The target was an opacity protein-related protein from Gammaproteobacteria.

Target sequence: MKTVISLLATSILFASSVQAETTQETMSNNQFGISFKSSDFGNDFNKDTSSDLKDIDEKFAMLGIHWGATKQLNEQQLTTRYVFLDYGNTEITLFDAYNKLVVERQLAILGVGQNIQHNFNDLFYVKAGAEIGLYHDELDVSVRSLSRADKNQSNTGALLAASVGAGIMFTEHWNLELGYKYQYLASNKFDGLDNVNFTKASQVFLGVNYNY

Starting minibinder sequence: SKHNGDDDAEERRRQARDNLVEWTEEGIEALEALLKALEDAGDPKYADMKAVVKIILDFFRGLLAAAKNL

Here is the predicted structure of the unmutated complex.
């Protein structure tokens, strides 16, 4: 499965690169970026009324990379078409009188996107975009103090996202940006956690992009 | 020097729309070529890949429709 998705992403990026080569001398550049992301799934049992799960982190940190091609649309606007990979891992340990409960979550997202960037001047810009992809979300729950009991669940499904952001082009090659993304992870539910939201996330991201 | 402000803004908008449409169409054509190659191979091993390509095609076709209405 990963080989098929990687081949698809490579084919899309290759097709984009071929088209950029055709027009490279006039309007196209490549972009690579790294982003740090904080995802908030807004779970209700993480509020004061929740009991044993009050210590579960509301926010979920992710690291992302993206790579793609940029085309100048006019004097002030650019579009970038890209592939991206995001990964996050968090672990929470809970204790009571007789048990140590370890909850570990891993989330990976592989997808493609397209955005429009509007430059107000040579320094400041805003950006809006959309993404589609696949997620793989894995949840491990262990009870360790009494010699084990491991429960592992995973979901793979479709992801759709929309984003806005703002940033600065602090050199001709480098931008720094901060933004917001709303993500929908279709059908992402875990047995025994019916009241926990894993399908919708608000994400704040901070990214650094290199244009070449 | 006359009405250049309004004409310039309208020209920039038209130029961006036309270029975005062209850019998005080029991406769709690449995905359609990939889908055709997978269909011509006719191998059941590629069934999941074809489904993913079709979903991504629909996504970019949606982006194309949005771009044409700018």
């Amino acid at each position: 499965m990963k080989t098929v998705i990687s081949l698809l992403a490579t084919s899309i990026l290759f097709a984009s690169s071929v088209q950029a080569e055709t027009t490279q001398e006039t309007m196209s550049n490549n972009q690579f970026g790294i982003s740090f992301k904080s995802s908030d799934f807004g779970n209700d049992f993480n509020k004061d009324t929740s009991s044993d799960l009050k210590d579960i982190d509301e926010k979920f940190a992710m690291l992302g990379i993206h790579w793609g091609a940029t085309k100048q649309l006019n004097e002030q606007q650019l579009t970038t078409r890209y592939v991206f990979l995001d990964y996050g891992n968090t672990e929470i340990t809970l204790f009571d009188a007789y048990n140590k409960l370890v909850v570990e979550r891993q989330l990976a997202i592989l997808g493609v996107g397209q955005n429009i960037q509007h430059n107000f001047n040579d320094l400041f810009y805003v950006k809006a975009g959309a993404e589609i992809g696949l997620y793989h979300d894995e949840l491990d729950v262990s009870v360790r103090s009494l010699s084990r009991a491991d429960k592992n669940q995973s979901n793979t499904g479709a992801l759709l996202a929309a984003s806005v952001g703002a940033g600065i082009m602090f050199t001709e090659h480098w931008n720094l940006e901060l933004g917001y993304k709303y993500q929908y992870l279709a059908s992402n539910k875990f047995d025994g956690l019916d009241n926990v939201n894993f399908t919708k996330a608000s994400q704040v991201f901070l990214g650094v992009n290199y244009n070449y | 020097s006359k009405h250049n402000g309004d004409d310039d803004a309208e020209e920039r908008r038209r130029q961006a729309r036309d270029n975005l449409v062209e850019w998005t169409e080029e991406g769709i054509e690449a995905l359609e070529a990939l889908l055709k190659a997978l269909e011509d191979a006719g191998d059941p091993k590629y069934a999941d890949m074809k489904a993913v390509v079709k979903i991504i095609l629909d996504f970019f076709r949606g982006l194309l429709a949005a771009a044409k209405n700018l």

All the structures described here were predicted by computer, and each outcome was calculated from the modelled interface rather than measured.

The first trial changed binder Leu20 to Gln and Trp23 to Tyr, and predicted affinity was lower. Both positions lay on the binder's first helix, facing the target's strands. Leu20 had rested against target Leu73, Thr79 and Ile116, while Trp23 had covered target Ala69, Lys71, Thr79 and Arg81. The variant could not be placed reliably. Lost hydrophobic packing was a plausible cause, though neither change could be singled out.

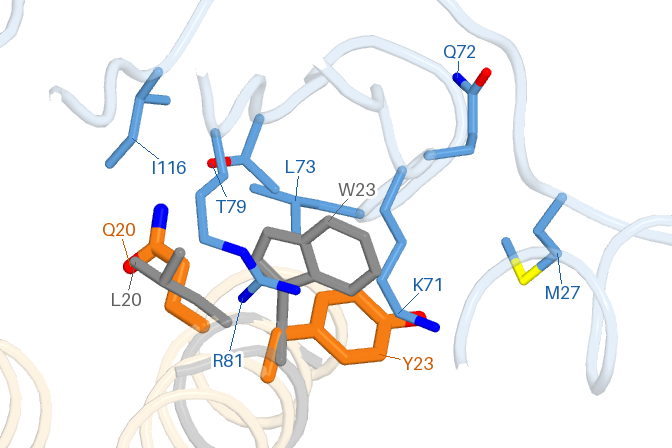
Leu20 to Gln and Trp23 to Tyr, overlaid on the earlier pose, with old side chains gray, new ones orange and target residues, including Leu73, Thr79 and Arg81, blue. These views use one predicted model apiece and draw its polar contacts as dashes; the discussion ignores those that don't recur across predictions.

Changing Phe59 to Met, on the binder's second helix, gave a much poorer predicted binder. The ring had lain across target Ala130, Glu131 and Ile132, and without it no dependable binding mode emerged. A flexible methionine probably could not replace that broad, flat contact with the strand.

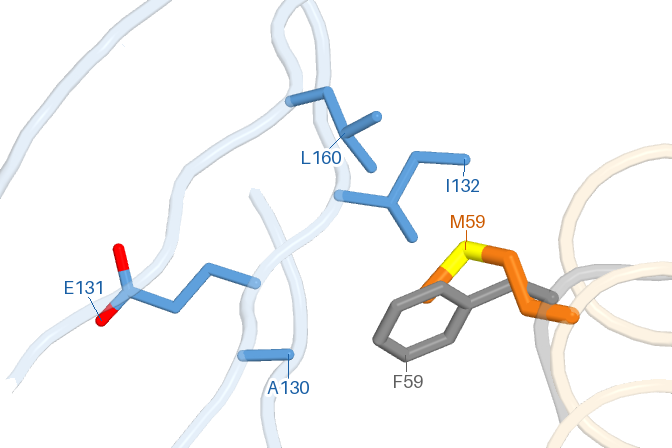
Phe59 to Met, overlaid on the earlier pose beside target Ala130, Glu131 and Ile132.

The third trial paired binder Trp23 to Gln with Phe60 to Gly, and predicted binding was sharply reduced. Phe60 had sat against target Arg81, Val112 and Gln114, so two aromatic rings around that arginine disappeared together, and the binder's placement became uncertain. Glycine may also have destabilized the second helix.

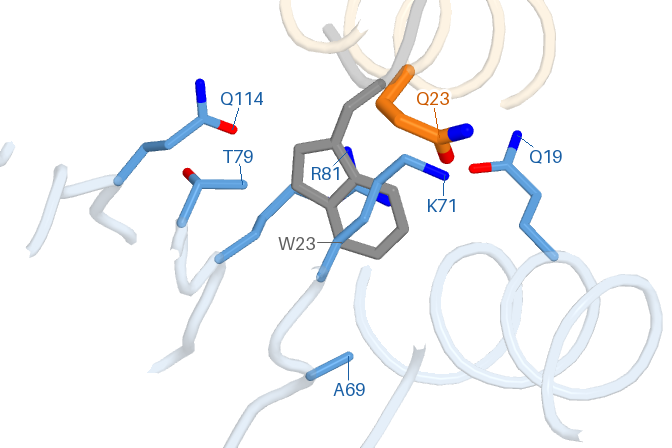
Trp23 to Gln, superposed on the earlier pose near target Lys71, Thr79 and Arg81.

Binder Trp23 to Tyr was then tried alone, and predicted affinity was far lower. No convincing complex formed in the model, perhaps because tyrosine pushed a hydroxyl into a site suited to a nonpolar ring. The contacts did not explain why the penalty had been milder alongside Leu20 to Gln.

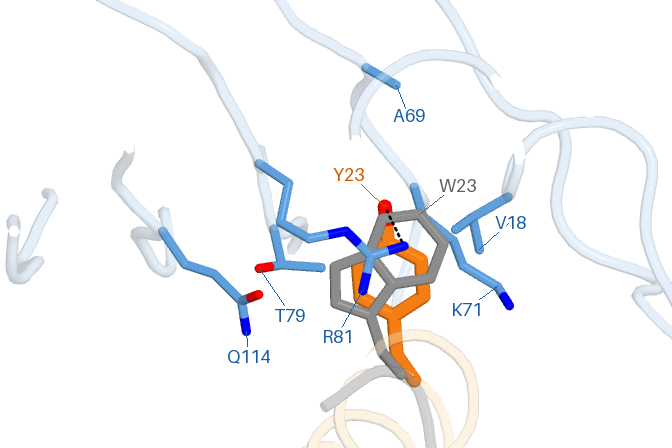
Trp23 to Tyr among target Ala69, Lys71, Thr79 and Arg81.

Next came Val52 to Thr on the binder's second helix, a change expected to hurt badly. The valine had made no consistent contact with the target, yet the variant had no reliable docking. Threonine is similar in shape but polar, so it may have disturbed a hydrophobic environment, although the contacts gave no direct explanation.

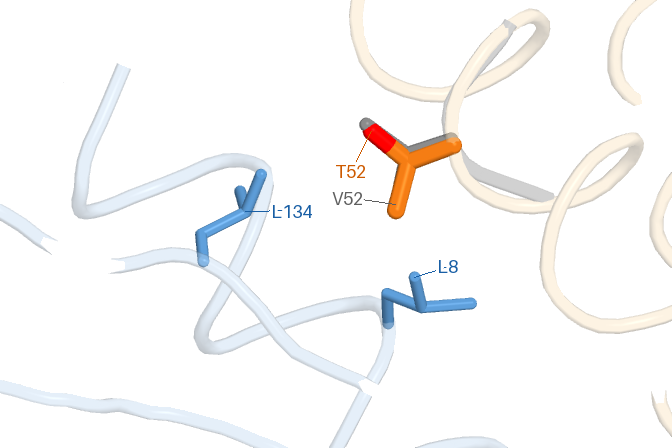
Val52 to Thr, overlaid on the earlier pose with target Leu8 and Leu134.

With binder Ile55 to Met, predicted affinity was much higher. Isoleucine had only grazed target Ile132, whereas methionine lay along Ile132, Gly133 and Leu134. Its longer, unbranched side chain apparently bridged the gap between the second helix and this nonpolar stretch of strand. This variant replaced the starting sequence as the working design.

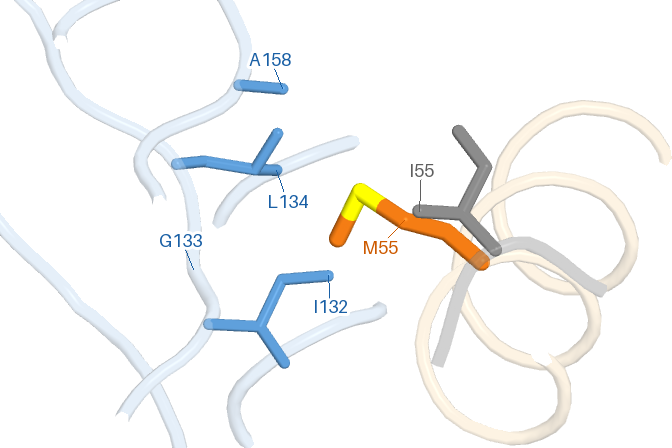
Ile55 to Met beside target Ile132, Gly133 and Leu134.

The seventh trial changed binder Ala16 to Ile and produced a far poorer predicted binder. Alanine had brushed target Leu73, Asn74 and Gln77, beside a short loop, and the variant could not be positioned with confidence. A bulky, branched side chain may not have fitted where the first helix passed so close.

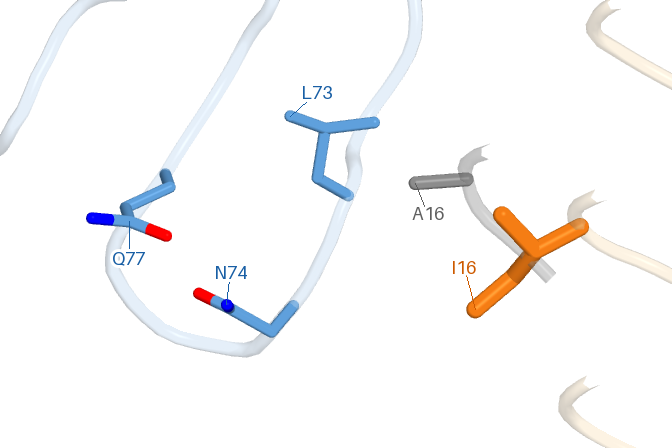
Ala16 to Ile near target Leu73, Asn74 and Gln77.

Changing binder Met55 to Val greatly reduced predicted binding. Valine made only glancing contact with target Ile132 and no longer reached Gly133 or Leu134, much like the original isoleucine. Since all three side chains tried here were hydrophobic, reach seemed to be what distinguished methionine, which stayed.

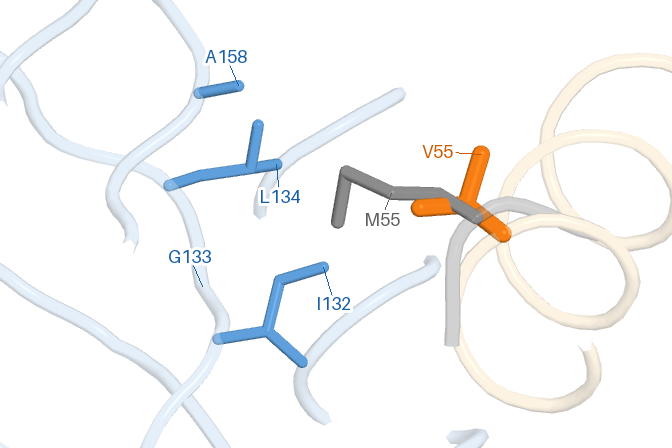
Met55 to Val alongside target Ile132, Gly133 and Leu134.

Binder Trp23 to Phe left predicted binding essentially unchanged. Phenylalanine kept the packing against target Lys71, Thr79 and Arg81, along with the backbone hydrogen bond to Arg81. It gave up target Val18 and Ala69, and leaned on Gln114 where tryptophan had formed a hydrogen bond in the working design. A close approach between the negative charges of binder Glu26 and target Glu21 also vanished, possibly offsetting those losses. A smaller ring was thus tolerated, which pointed to the hydroxyl as tyrosine's likely problem. Trp23 was retained.

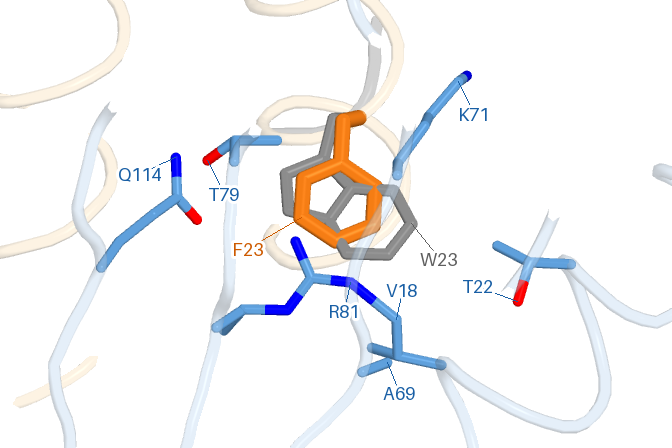
Trp23 to Phe among target Lys71, Thr79, Arg81 and Gln114.

In the tenth trial, binder Gly27 to Asp, predicted affinity fell steeply. The glycine had lightly touched target Phe14 and Arg81. Although aspartate might in principle pair with that arginine, no trustworthy arrangement was found, suggesting too little room for a charged side chain.

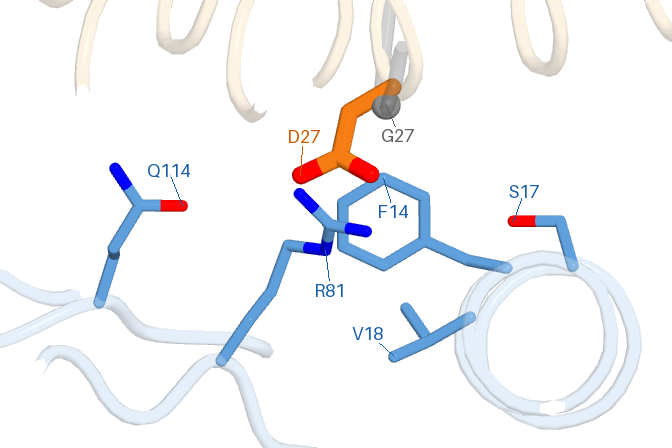
Gly27 to Asp, superposed on the earlier pose near target Phe14 and Arg81.

Binder Trp23 to Glu was expected to hurt severely. It removed the ring that spanned target Val18, Ala69, Lys71, Thr79 and Arg81, and left the complex poorly defined. Despite its lysine and arginine, this patch seemed to favor an aromatic surface over a complementary charge.

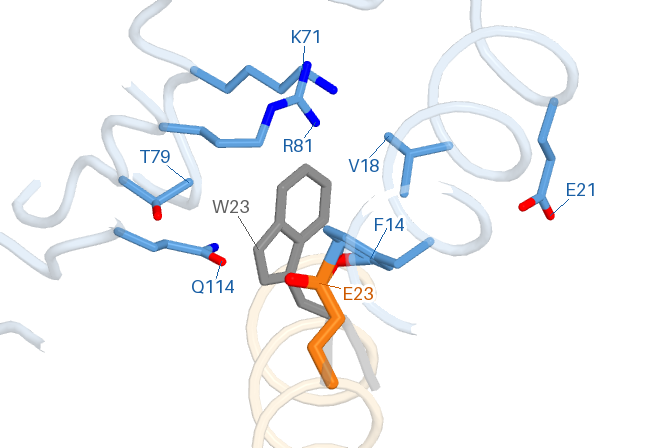
Trp23 to Glu with target Val18, Lys71, Thr79 and Arg81.

Changing binder Asn19 to Phe made a much poorer predicted binder. Asparagine had both touched target Leu73 and hydrogen-bonded to its backbone. A phenylalanine side chain could not make that bond and may have crowded the strand, either of which could have accounted for the variant's uncertain placement.

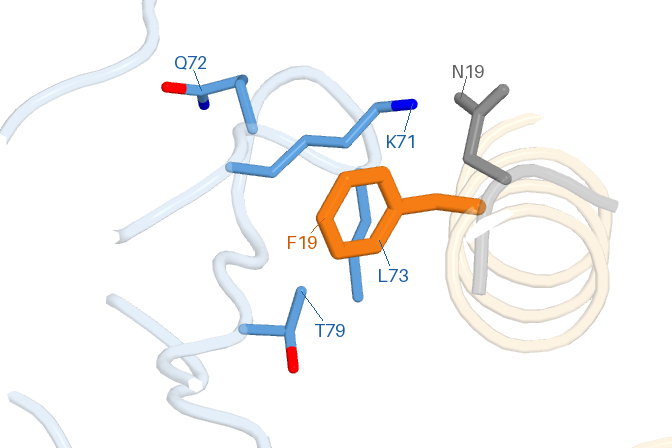
Asn19 to Phe, overlaid on the earlier pose beside target Lys71, Gln72 and Leu73.

The thirteenth trial changed binder Ala30 to Glu, and predicted binding improved. Alanine had scarcely reached Ser17 on the target's helix, while glutamate formed a hydrogen bond with it. That bond apparently outweighed both the nearby negative charge of target Glu21 and a lost contact between binder Phe60 and target Phe14. Glu30 joined Met55 in the working design.

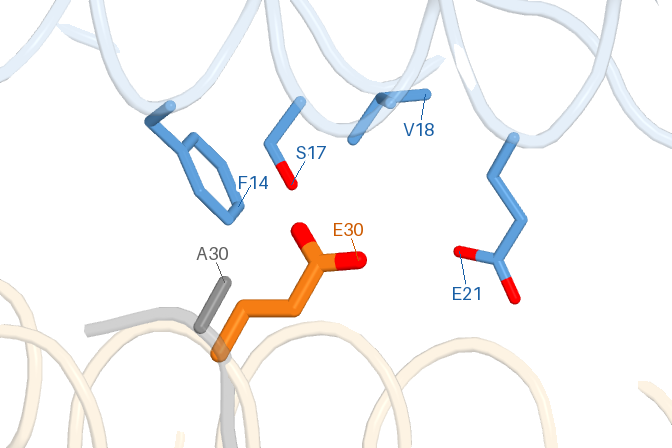
Ala30 to Glu near target Phe14, Ser17 and Glu21.

Binder Leu20 to Tyr and Thr24 to Asp came together, and predicted affinity was higher. Tyrosine preserved leucine's contacts with target Leu73, Thr79 and Ile116 and added a hydrogen bond to Gln114, while aspartate bonded to Gln114 as threonine had. Binder Trp23 regained its contact with target Val18 and its hydrogen bond to Gln114, and binder Phe60 again met target Phe14. A fuller network around the glutamine probably helped, but neither change was tested alone. Both were carried forward.

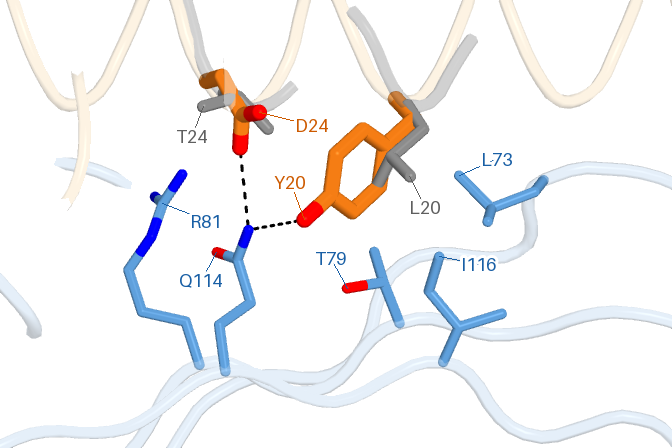
Leu20 to Tyr and Thr24 to Asp with target Leu73, Thr79, Gln114 and Ile116.

Combining binder Glu30 to Asp with Leu31 to Lys strongly reduced predicted binding. The shorter aspartate lost touch with target Ser17 but remained near the like charge of Glu21. Lysine still lay against target Phe14, though it brought a charge to a hydrophobic contact. Further along the binder, Tyr20 traded its hydrogen bond to target Gln114 for simple packing, Glu22 lost a salt bridge with target Lys71, and Trp23 left target Val18. Either change could have been responsible.

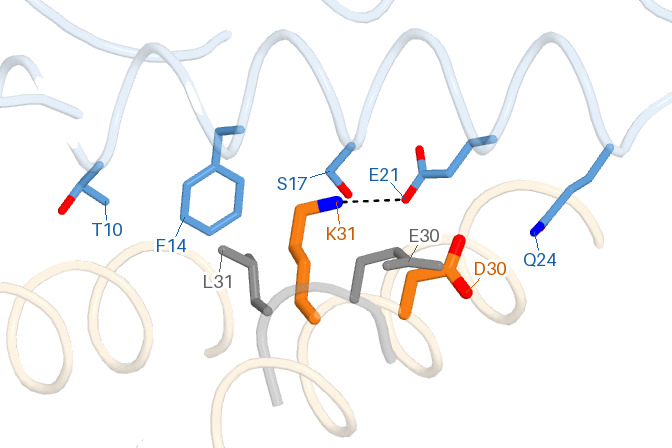
Glu30 to Asp and Leu31 to Lys beside target Phe14, Ser17 and Glu21.

The sixteenth trial joined binder Trp23 to Glu with Met49 to Ile, giving far lower predicted affinity. Met49 had rested on target Ser6, but the variant's position was too uncertain to assign new contacts. Glutamate at position 23 had already been very costly alone, so little could be inferred about the isoleucine.

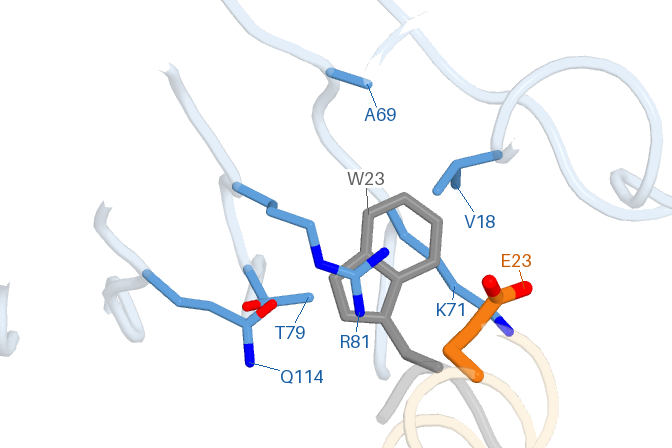
Trp23 to Glu, superposed on the earlier pose among target Lys71, Thr79 and Arg81.

Binder Asn19 to Glu together with Asp48 to Ser yielded a poorer predicted binder. Glu19 still touched target Leu73 and gained a salt bridge with Lys71, but the bond to the Leu73 backbone disappeared, as did binder Glu22's bridge to the same lysine. Ser48 rested against target Lys2, whereas Asp48 had hydrogen-bonded to target Thr3. Binder Tyr20 and Trp23 also lost their hydrogen bonds to target Gln114. The new ion pair seemed merely to replace an old one while other bonds were lost, although the two changes could not be separated.

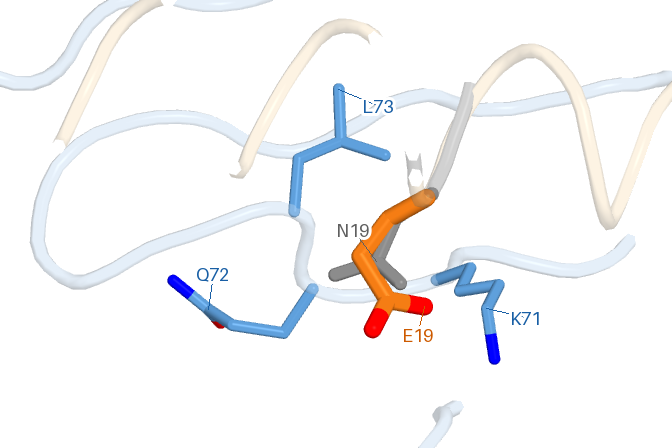
Asn19 to Glu near target Lys71, Gln72 and Leu73.

The best design overall came from the fourteenth trial and carried Leu20 to Tyr, Thr24 to Asp, Ala30 to Glu and Ile55 to Met. It was a far better predicted binder than the start, with a confidently modelled interface.

Final sequence: SKHNGDDDAEERRRQARDNYVEWDEEGIEELEALLKALEDAGDPKYADMKAVVKMILDFFRGLLAAAKNL

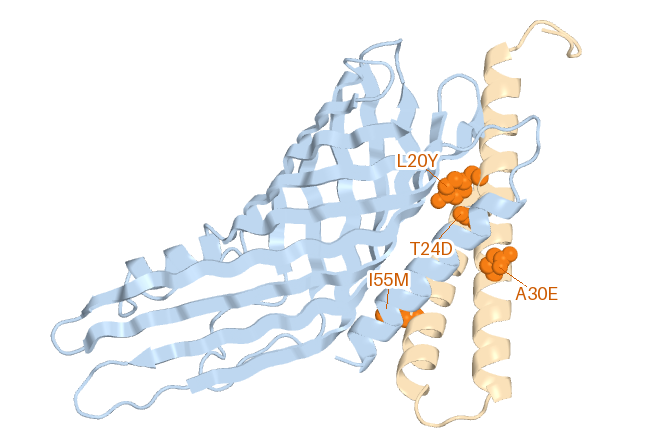
The whole final complex, with the target pale blue, the binder pale orange and the side chains that differ from the start as orange spheres.

Taken together, the predictions favored a binder that laid large hydrophobic side chains across the target's strands. That meant Trp or Phe at binder position 23 over target Lys71, Thr79 and Arg81, Phe at 59 over target Ala130 to Ile132, and the long Met at 55 reaching target Leu134. Binder Phe60 bridged the target's strands and helix, though it was never varied alone. Around these anchors, the models preferred well-placed hydrogen bonds: Asn at 19 to the target's Leu73 backbone, Tyr at 20 with Asp at 24 around target Gln114, and Glu at 30 reaching toward target Ser17.

The predictions also favored keeping binder Ala16 and Gly27 small and Val52, which finally rested on target Leu7, nonpolar. They argued against Tyr or Glu at 23, Phe at 19, Met at 59, short branched residues at 55, and the pairing of Asp at 30 with Lys at 31. A nearby positive charge on the target was not enough reason to put an acidic side chain in place of a ring, a snug fit or a hydrogen bond to the backbone.